The starting design is a 68-residue minibinder set against ribonuclease VapC from Streptosporangiaceae.

Target sequence: MLTYVDSSVLACAYLRDEPGHGRARELLEDPEHLLVTGTLTVVEVTGVLVRAARTQRLMDLDGTLAVLASDLGEDGPVTLLAAPREIVERRATEIVYAYALRALDAIHLALAEIAAVPLLEDEGDKLGFASRDRFQAQAAEALGFALV

Starting binder: GMTLEEKIRLAVRLQNEGATIPELQRVFKAKGVDLRTAPVILRKGARVRLERRARDLGIEILNESFLA

This is the structural model for those sequences.
């Protein structure tokens, strides 16, 4: 199942004390999911890990960032997608207007719609969307994504 | 035996020809591979199919490390 993974889920995979850690690791290791995300996710997750290291929740920042890079690499479980920034941002603005989401949450939904949905092989398939944010998840479902 | 790459290519080819997961499992089992215990073959095969589809549609995939 093709699934867009939001930063709120992906970040959990690298923080052992985070409540969503176990589920995030299960998702990354589940061969039935083909995971995609955007470069914004990398920036957000890196920021979470840097802050966790500064507060001593994470003892080996460089090692953890190397694991993240491996998970996003050619042989990793997560594939990075991109789309023209202007097109993504225009759609994200409409999503913010429709669902009152924070800007970054809407940008993830816009990228998923623009870059990931066209990669679905069958006409009746839904894109999976994994998020820990209740409002983003509700908007994803309203946009026709399957919640993961 | 088959290398991991050869297994991935076989899985991709069969699925492009319309094989279901049970059909793939039967083919691989006949070759001594139990796909239920080697799920990486299906995951990497699916990624190969995704990358081809993205290329055909002009959708950009970024396979570079941002943290190297």
């Amino acid at each position: 199942m093709l699934t867009y993974v939001d930063s709120s889920v992906l970040a959990c995979a690298y923080l052992r004390d985070e409540p969503g850690h176990g589920r995030a690791r299960e998702l990354l290791e589940d061969p039935e999911h083909l995971l995609v995300t955007g470069t914004l996710t990398v920036v957000e997750v890196t920021g979470v890990l840097v802050r966790a290291a500064r507060t001593q929740r994470l003892m080996d920042l460089d090692g953890t960032l190397a694991v993240l890079a491996s998970d996003l690499g050619e042989d990793g479980p997560v594939t990075l997608l991109a789309a023209p920034r202007e097109i993504v941002e225009r759609r994200a603005t409409e999503i913010v207007y429709a669902y009152a989401l924070r800007a970054l949450d809407a940008i993830h939904l816009a990228l998923a719609e623009i870059a990931a949905v066209p990669l679905l092989e069958d006409e009746g398939d839904k894109l999976g969307f994994a998020s820990r944010d209740r409002f983003q998840a509700q908007a994803a479902e309203a946009l026709g994504f399957a919640l993961v | 035996g088959m290398t991991l790459e050869e297994k991935i290519r076989l899985a991709v080819r069969l699925q492009n020809e319309g094989a279901t997961i049970p059909e793939l499992q039967r083919v691989f089992k006949a070759k001594g591979v139990d796909l239920r215990t080697a799920p990486v073959i299906l995951r990497k095969g699916a990624r190969v199919r995704l990358e081809r589809r993205a290329r055909d549609l002009g959708i950009e995939i970024l396979n570079e490390s941002f943290l190297a």

The binder sits on the target mainly through its third helix and the loop that follows. From the helix, L50 rests among target L2, L34, T79 and L119, R47 and R53 hydrogen-bond to target loops, and K44 and R49 form salt bridges with target D75 and E121, respectively. The binder's loop runs alongside target T79 to A82. All structures and binding effects here are predictions, not measurements, and may be mistaken.

Each mutant is compared with the baseline, the best design so far.

## Mutant 1: F66→E

Problem: After F66→E, is the binder predicted to attach better than before?

Solution: No, about as before. F66, in the binder's tail, lies against target T39, V42 and L80, whereas glutamate finds no lasting partner. The ring's packing therefore seems dispensable, though the baseline keeps it.

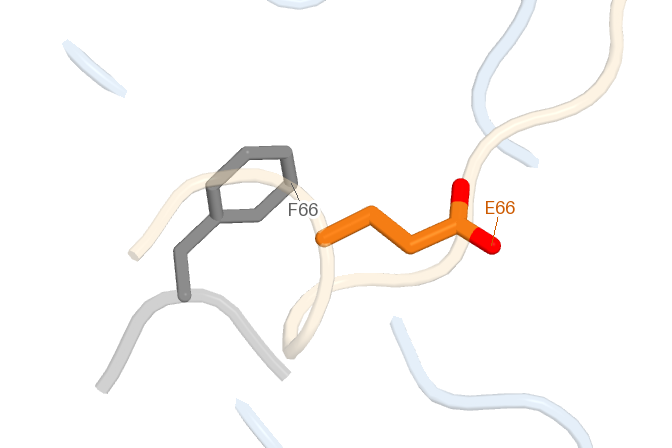
F66→E with the old binder laid onto the new pose, old side chain gray and new orange; target residues, blue in close-ups, are too distant to appear. The close-ups each come from a single predicted structure, whose polar contacts are dashed; the text goes by what most predictions agree on, which may be fewer bonds.

## Mutant 2: L62→K

Problem: Is the L62→K version expected to be a better binder than the baseline?

Solution: No, they are on par. Lysine preserves this loop position's backbone hydrogen bond to target L80 and its contact with target A82, and also reaches target T39. Its flexible hydrocarbon stem may stand in for leucine. L62 stays.

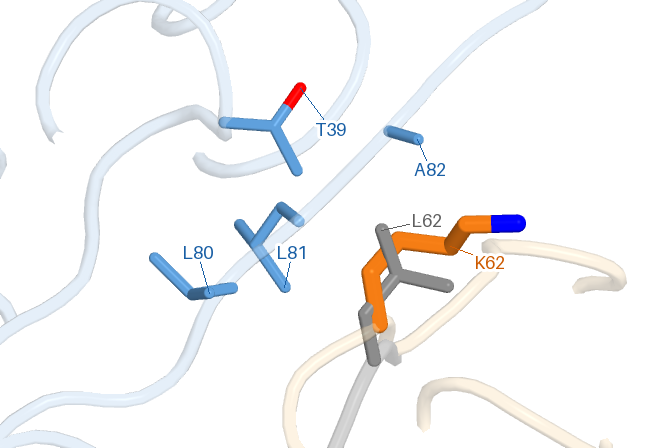
L62→K beside target T39, L80, L81 and A82.

## Mutant 3: R53→W

Problem: Would R53→W make the binder better?

Solution: Probably not; the prediction is far worse. From the third helix, R53 hydrogen-bonds to the backbone of target P118, L119 and L120. The mutant cannot be placed reliably and is dropped. Arginine can donate hydrogen bonds to several carbonyls at once, which a bulky indole with a single donor presumably cannot imitate.

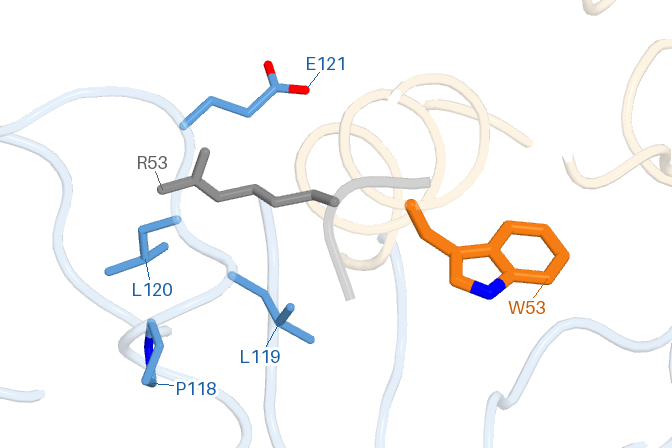
R53→W laid onto the earlier design's pose, with target P118, L119, L120 and E121.

## Mutant 4: E64→H

Problem: Which tag fits E64→H: better, worse or tie?

Solution: A predicted tie. E64, in the binder's loop, only grazes target L80, and histidine makes no consistent contact. Neither seems to contribute much, and the baseline stands.

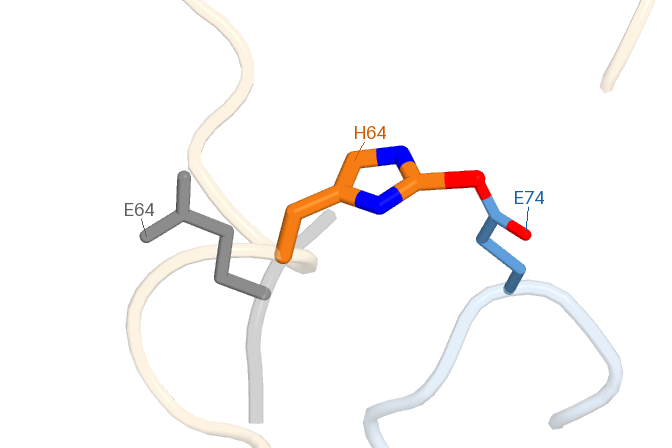
E64→H near target E74.

## Mutant 5: R43→Y

Problem: Does the modelled binder attach better after R43→Y?

Solution: No, it is predicted to attach less well. R43, on the third helix, merely brushes target L28, P31, D75 and P77, yet tyrosine leaves the binder without a trustworthy placement. Such light contacts do not explain the loss, although a rigid ring might fit poorly between these target loops. R43 is retained.

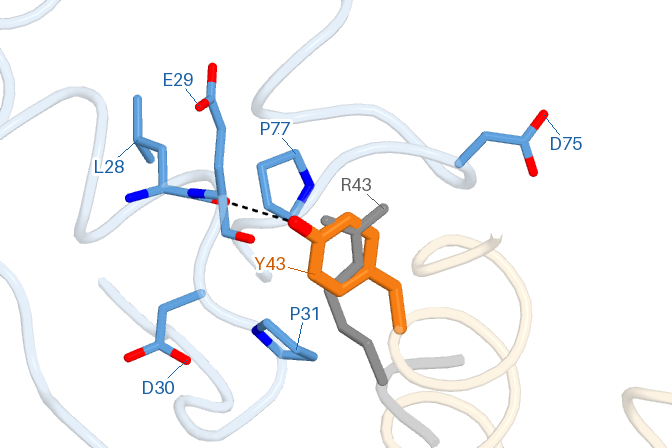
R43→Y among target L28, P31, D75 and P77.

## Mutant 6: E60→P

Problem: Should we expect the E60→P version to outdo the baseline?

Solution: Yes, it is the better binder in the prediction. Both residues lean on target A82 and share a backbone hydrogen bond with it. Elsewhere, binder L42, A46 and L62 gain contacts with target P31, L34 and T39, respectively, while binder R47 loses its hydrogen bonds to target E74 and T79. Proline restricts the backbone and may hold the loop in a shape suited to the target. This mutant becomes the baseline.

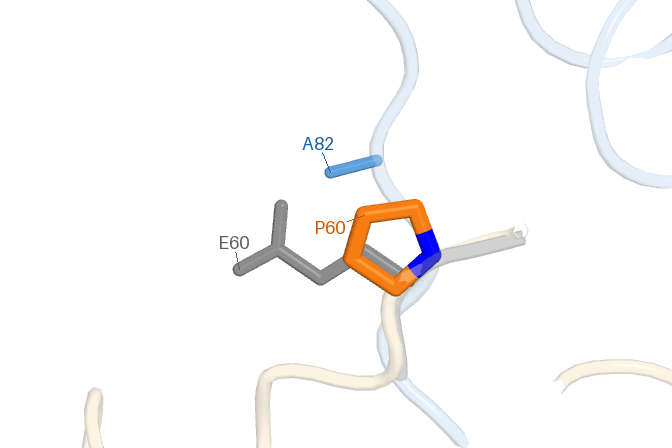
E60→P against target A82.

## Mutant 7: L62→Y

Problem: Would L62→Y improve the binder?

Solution: Probably not; it is predicted to be worse. Tyrosine keeps leucine's contacts and adds packing against target L80. However, binder N63 loses its hydrogen bond to target L72 and binder L42 leaves target P31, even as binder R47 regains bonds. Since lysine is tolerated here in the starting design, the ring's bulk may be the trouble. The baseline keeps L62.

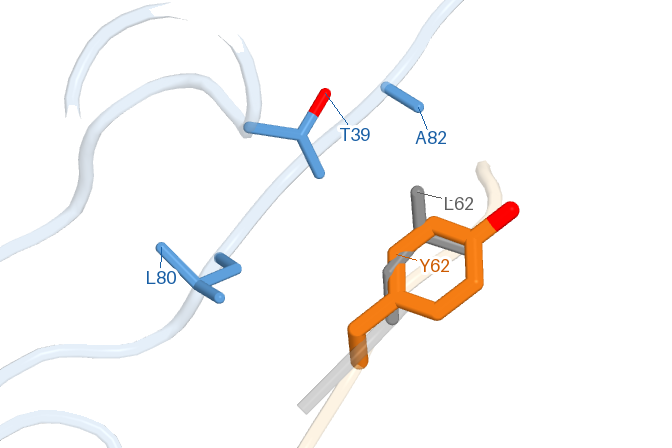
L62→Y with target T39, L80 and A82.

## Mutant 8: R49→M and N63→D

Problem: Better, worse or tie: where do R49→M and N63→D together fall?

Solution: Worse, by prediction. Methionine gives up the helix's salt bridge to target E121. In the loop, N63 hydrogen-bonds to the backbone of target L72, V78 and L80, whereas aspartate, lacking the amide's donor group, only skims target L80. Either loss could be responsible, and neither substitution is kept.

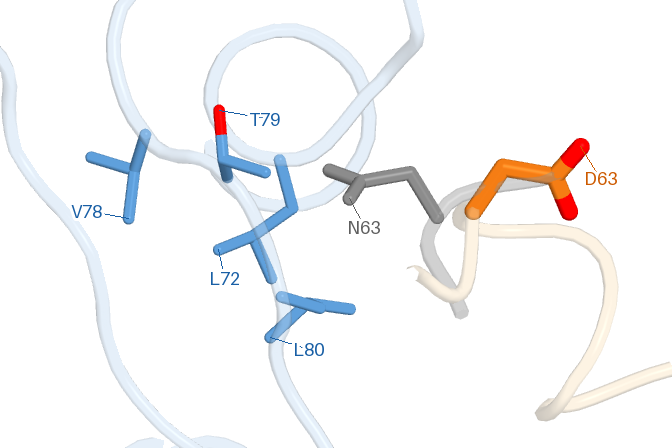
N63→D beside target L72, V78, T79 and L80.

## Mutant 9: V40→N

Problem: With V40→N, is the binder expected to hold the target better?

Solution: No, much as before. V40, on the third helix, has only a glancing contact with target D75, and asparagine settles on nothing. The position appears peripheral, and valine stays.

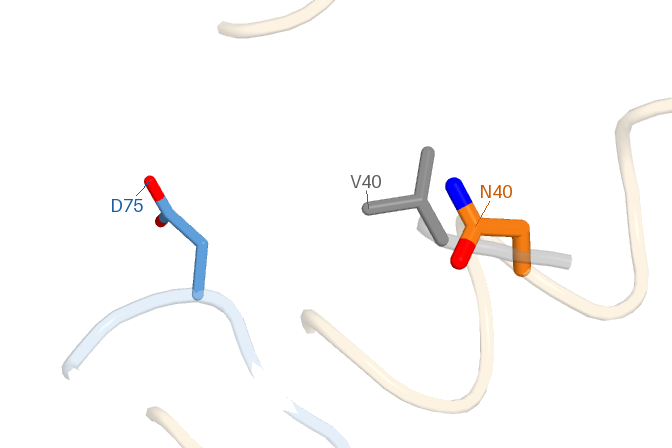
V40→N near target D75.

## Mutant 10: R47→E and I61→Y

Problem: Is the version with R47→E and I61→Y a better binder than the baseline?

Solution: No, it is predicted to be far poorer. In the baseline, R47 hydrogen-bonds to the backbone of target G73 and G76, and I61 rests on target T79. The mutant has no dependable pose and is set aside. Glutamate cannot donate those bonds and may be repelled by target E74 and D75, while tyrosine may crowd the target strand. Their effects cannot be separated.

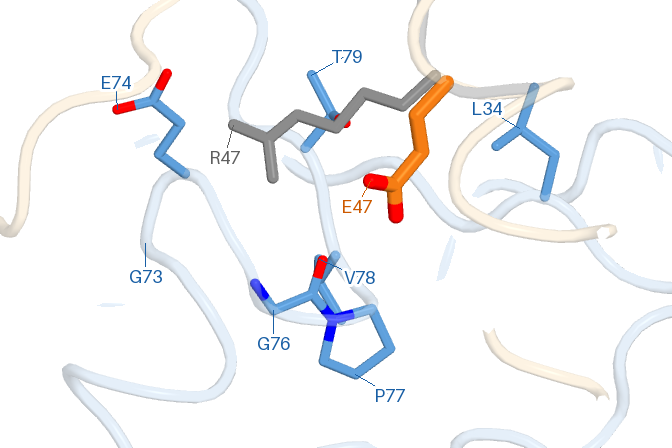
R47→E with target L34, G73, E74, G76 and T79.

## Mutant 11: I21→V and F66→K

Problem: Would I21→V with F66→K make the binder better?

Solution: Probably, yes; predicted binding improves. On the second helix, the shorter valine loses isoleucine's contact with target E32. In the tail, lysine trades the ring's packing for contact with target E74, where a positive charge plausibly helps. Binder K44 and R47 also gain hydrogen bonds to target D75 and T79, respectively. Neither substitution can take sole credit, and both enter the baseline.

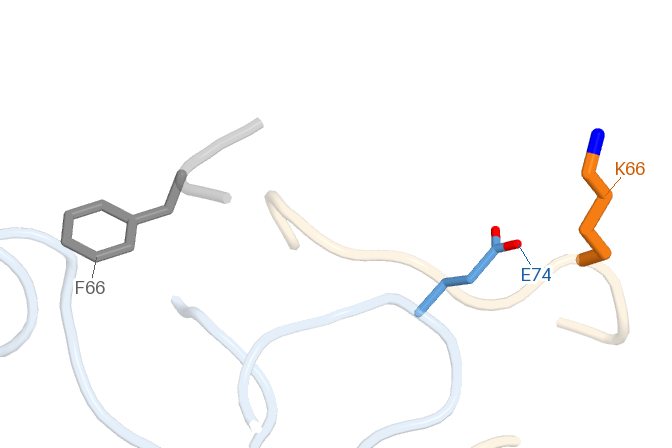
F66→K near target E74, with the old binder laid onto the new pose.

## Mutant 12: R43→A and L50→I

Problem: How would you tag R43→A with L50→I: better, worse or tie?

Solution: The computed outcome is worse. In this baseline, R43 hydrogen-bonds to the backbone of target L27, L28, D30 and H33; alanine retains only the packing against target P31. Isoleucine, branched closer to the helix, still meets target L34 and L119 but misses target L2 and T79. Either change could account for the decline, and both are discarded.

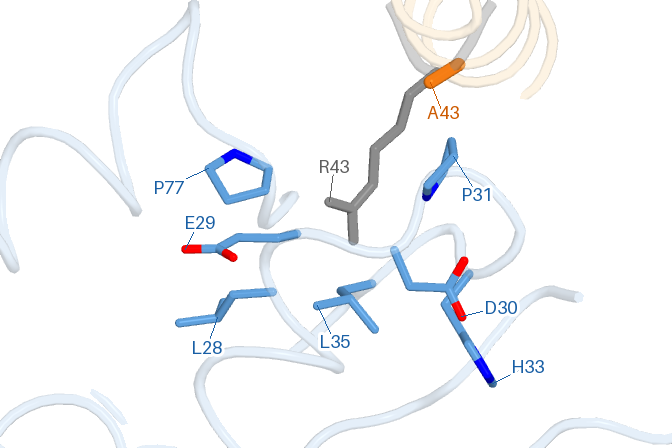
R43→A beside target L28, D30, P31 and H33.

## Mutant 13: P39→N

Problem: After P39→N, does the binder attach better than before?

Solution: Yes, it is predicted to attach far better. Both residues touch target P31 from early in the third helix. Around them, binder V21 now meets target P31 and E32, and binder L42 returns to target P31, although binder R43 and R53 shed some hydrogen bonds. Replacing rigid proline may let the helices settle around this target loop, but the contacts hardly explain so large a gain. N39 joins the baseline.

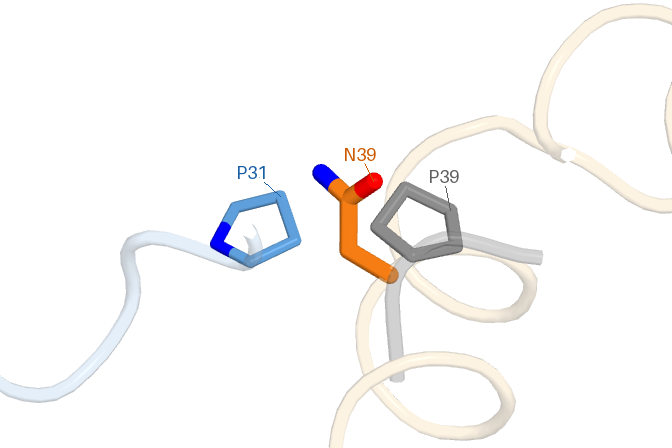
P39→N against target P31.

## Mutant 14: E64→H

Problem: On the present baseline, is the E64→H version the better binder?

Solution: No, the two are predicted to be on par. Either side chain just brushes target E74, again suggesting a position at the margin of the interface. E64 remains.

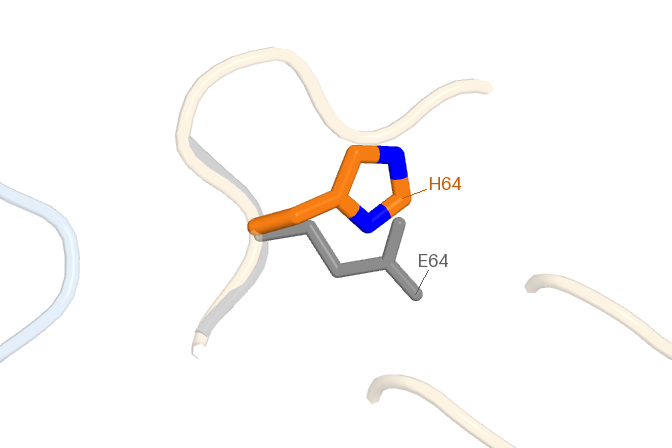
E64→H, with no target residue near enough to draw.

## Mutant 15: Q25→N and N39→Y

Problem: Would Q25→N with N39→Y improve matters?

Solution: Probably not; modelled binding looks worse. Shortening Q25 on the second helix removes its faint contact with target P31. Tyrosine still lies against that proline, but binder V21 no longer does. The larger ring may displace its neighbours, though the pairing leaves the cause open. The baseline is unchanged.

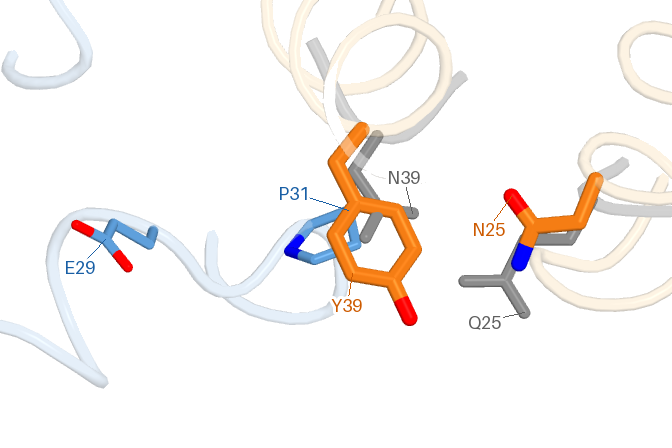
N39→Y and Q25→N with target E29 and P31.

## Mutant 16: L50→F

Problem: Is L50→F better, worse or a tie?

Solution: Worse, according to the prediction. Phenylalanine keeps all of leucine's partners and adds target V36 and L81. Yet on either side of it, binder A46 loses target L34 and binder L57 loses target P118. The ring may prop the helix away from the surface, so extra contacts at one position need not help the whole. L50 stays.

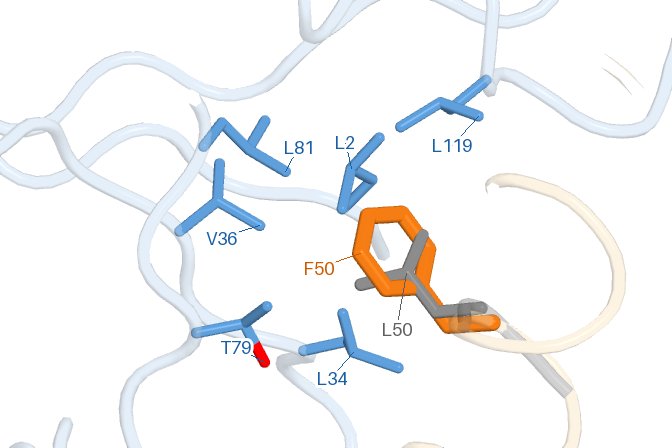
L50→F among target L2, L34, V36, T79, L81 and L119.

## What the predictions favor

The best design of the series carries I21→V, P39→N, E60→P and F66→K. Its predicted binding is far better than the starting design's, and its interface is modelled with confidence.

Final binder: GMTLEEKIRLAVRLQNEGATVPELQRVFKAKGVDLRTANVILRKGARVRLERRARDLGIPILNESKLA

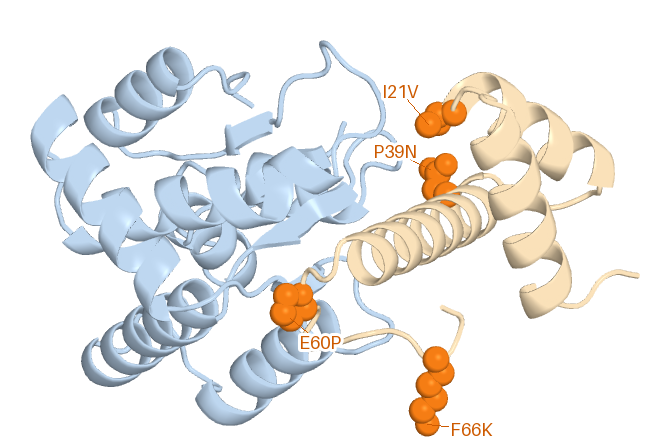
The final complex, target pale blue and binder pale orange, with side chains that differ from the start as orange spheres.

The predictions favor a helix with a moderately sized hydrophobic side chain, L50, on the patch formed by target L2, L34, T79 and L119. Around it, positively charged side chains address the target's acidic loops. Binder R43 and R47 bond to the backbone within target G73 to G76, and binder R53 to that of target L119 and L120, while binder K44 and R49 pair with target D75 and E121.

In the binder's loop, they favor P60 and L62 making backbone bonds to target A82 and L80, with hydrophobic I59 and I61 alongside and a hydrogen-bond donor at position 63. Near target P31, binder position 39 does much better as asparagine than as proline. Binder V21 and K66 are supported only as a pair, while positions 40 and 64 seem indifferent to the substitutions tried.

The predictions argue against aromatic replacements at binder positions 43, 50, 53 and 62. Less directly, through paired substitutions, they also discourage acidic side chains at binder positions 47 and 63, where the target's backbone appears to want hydrogen-bond donors.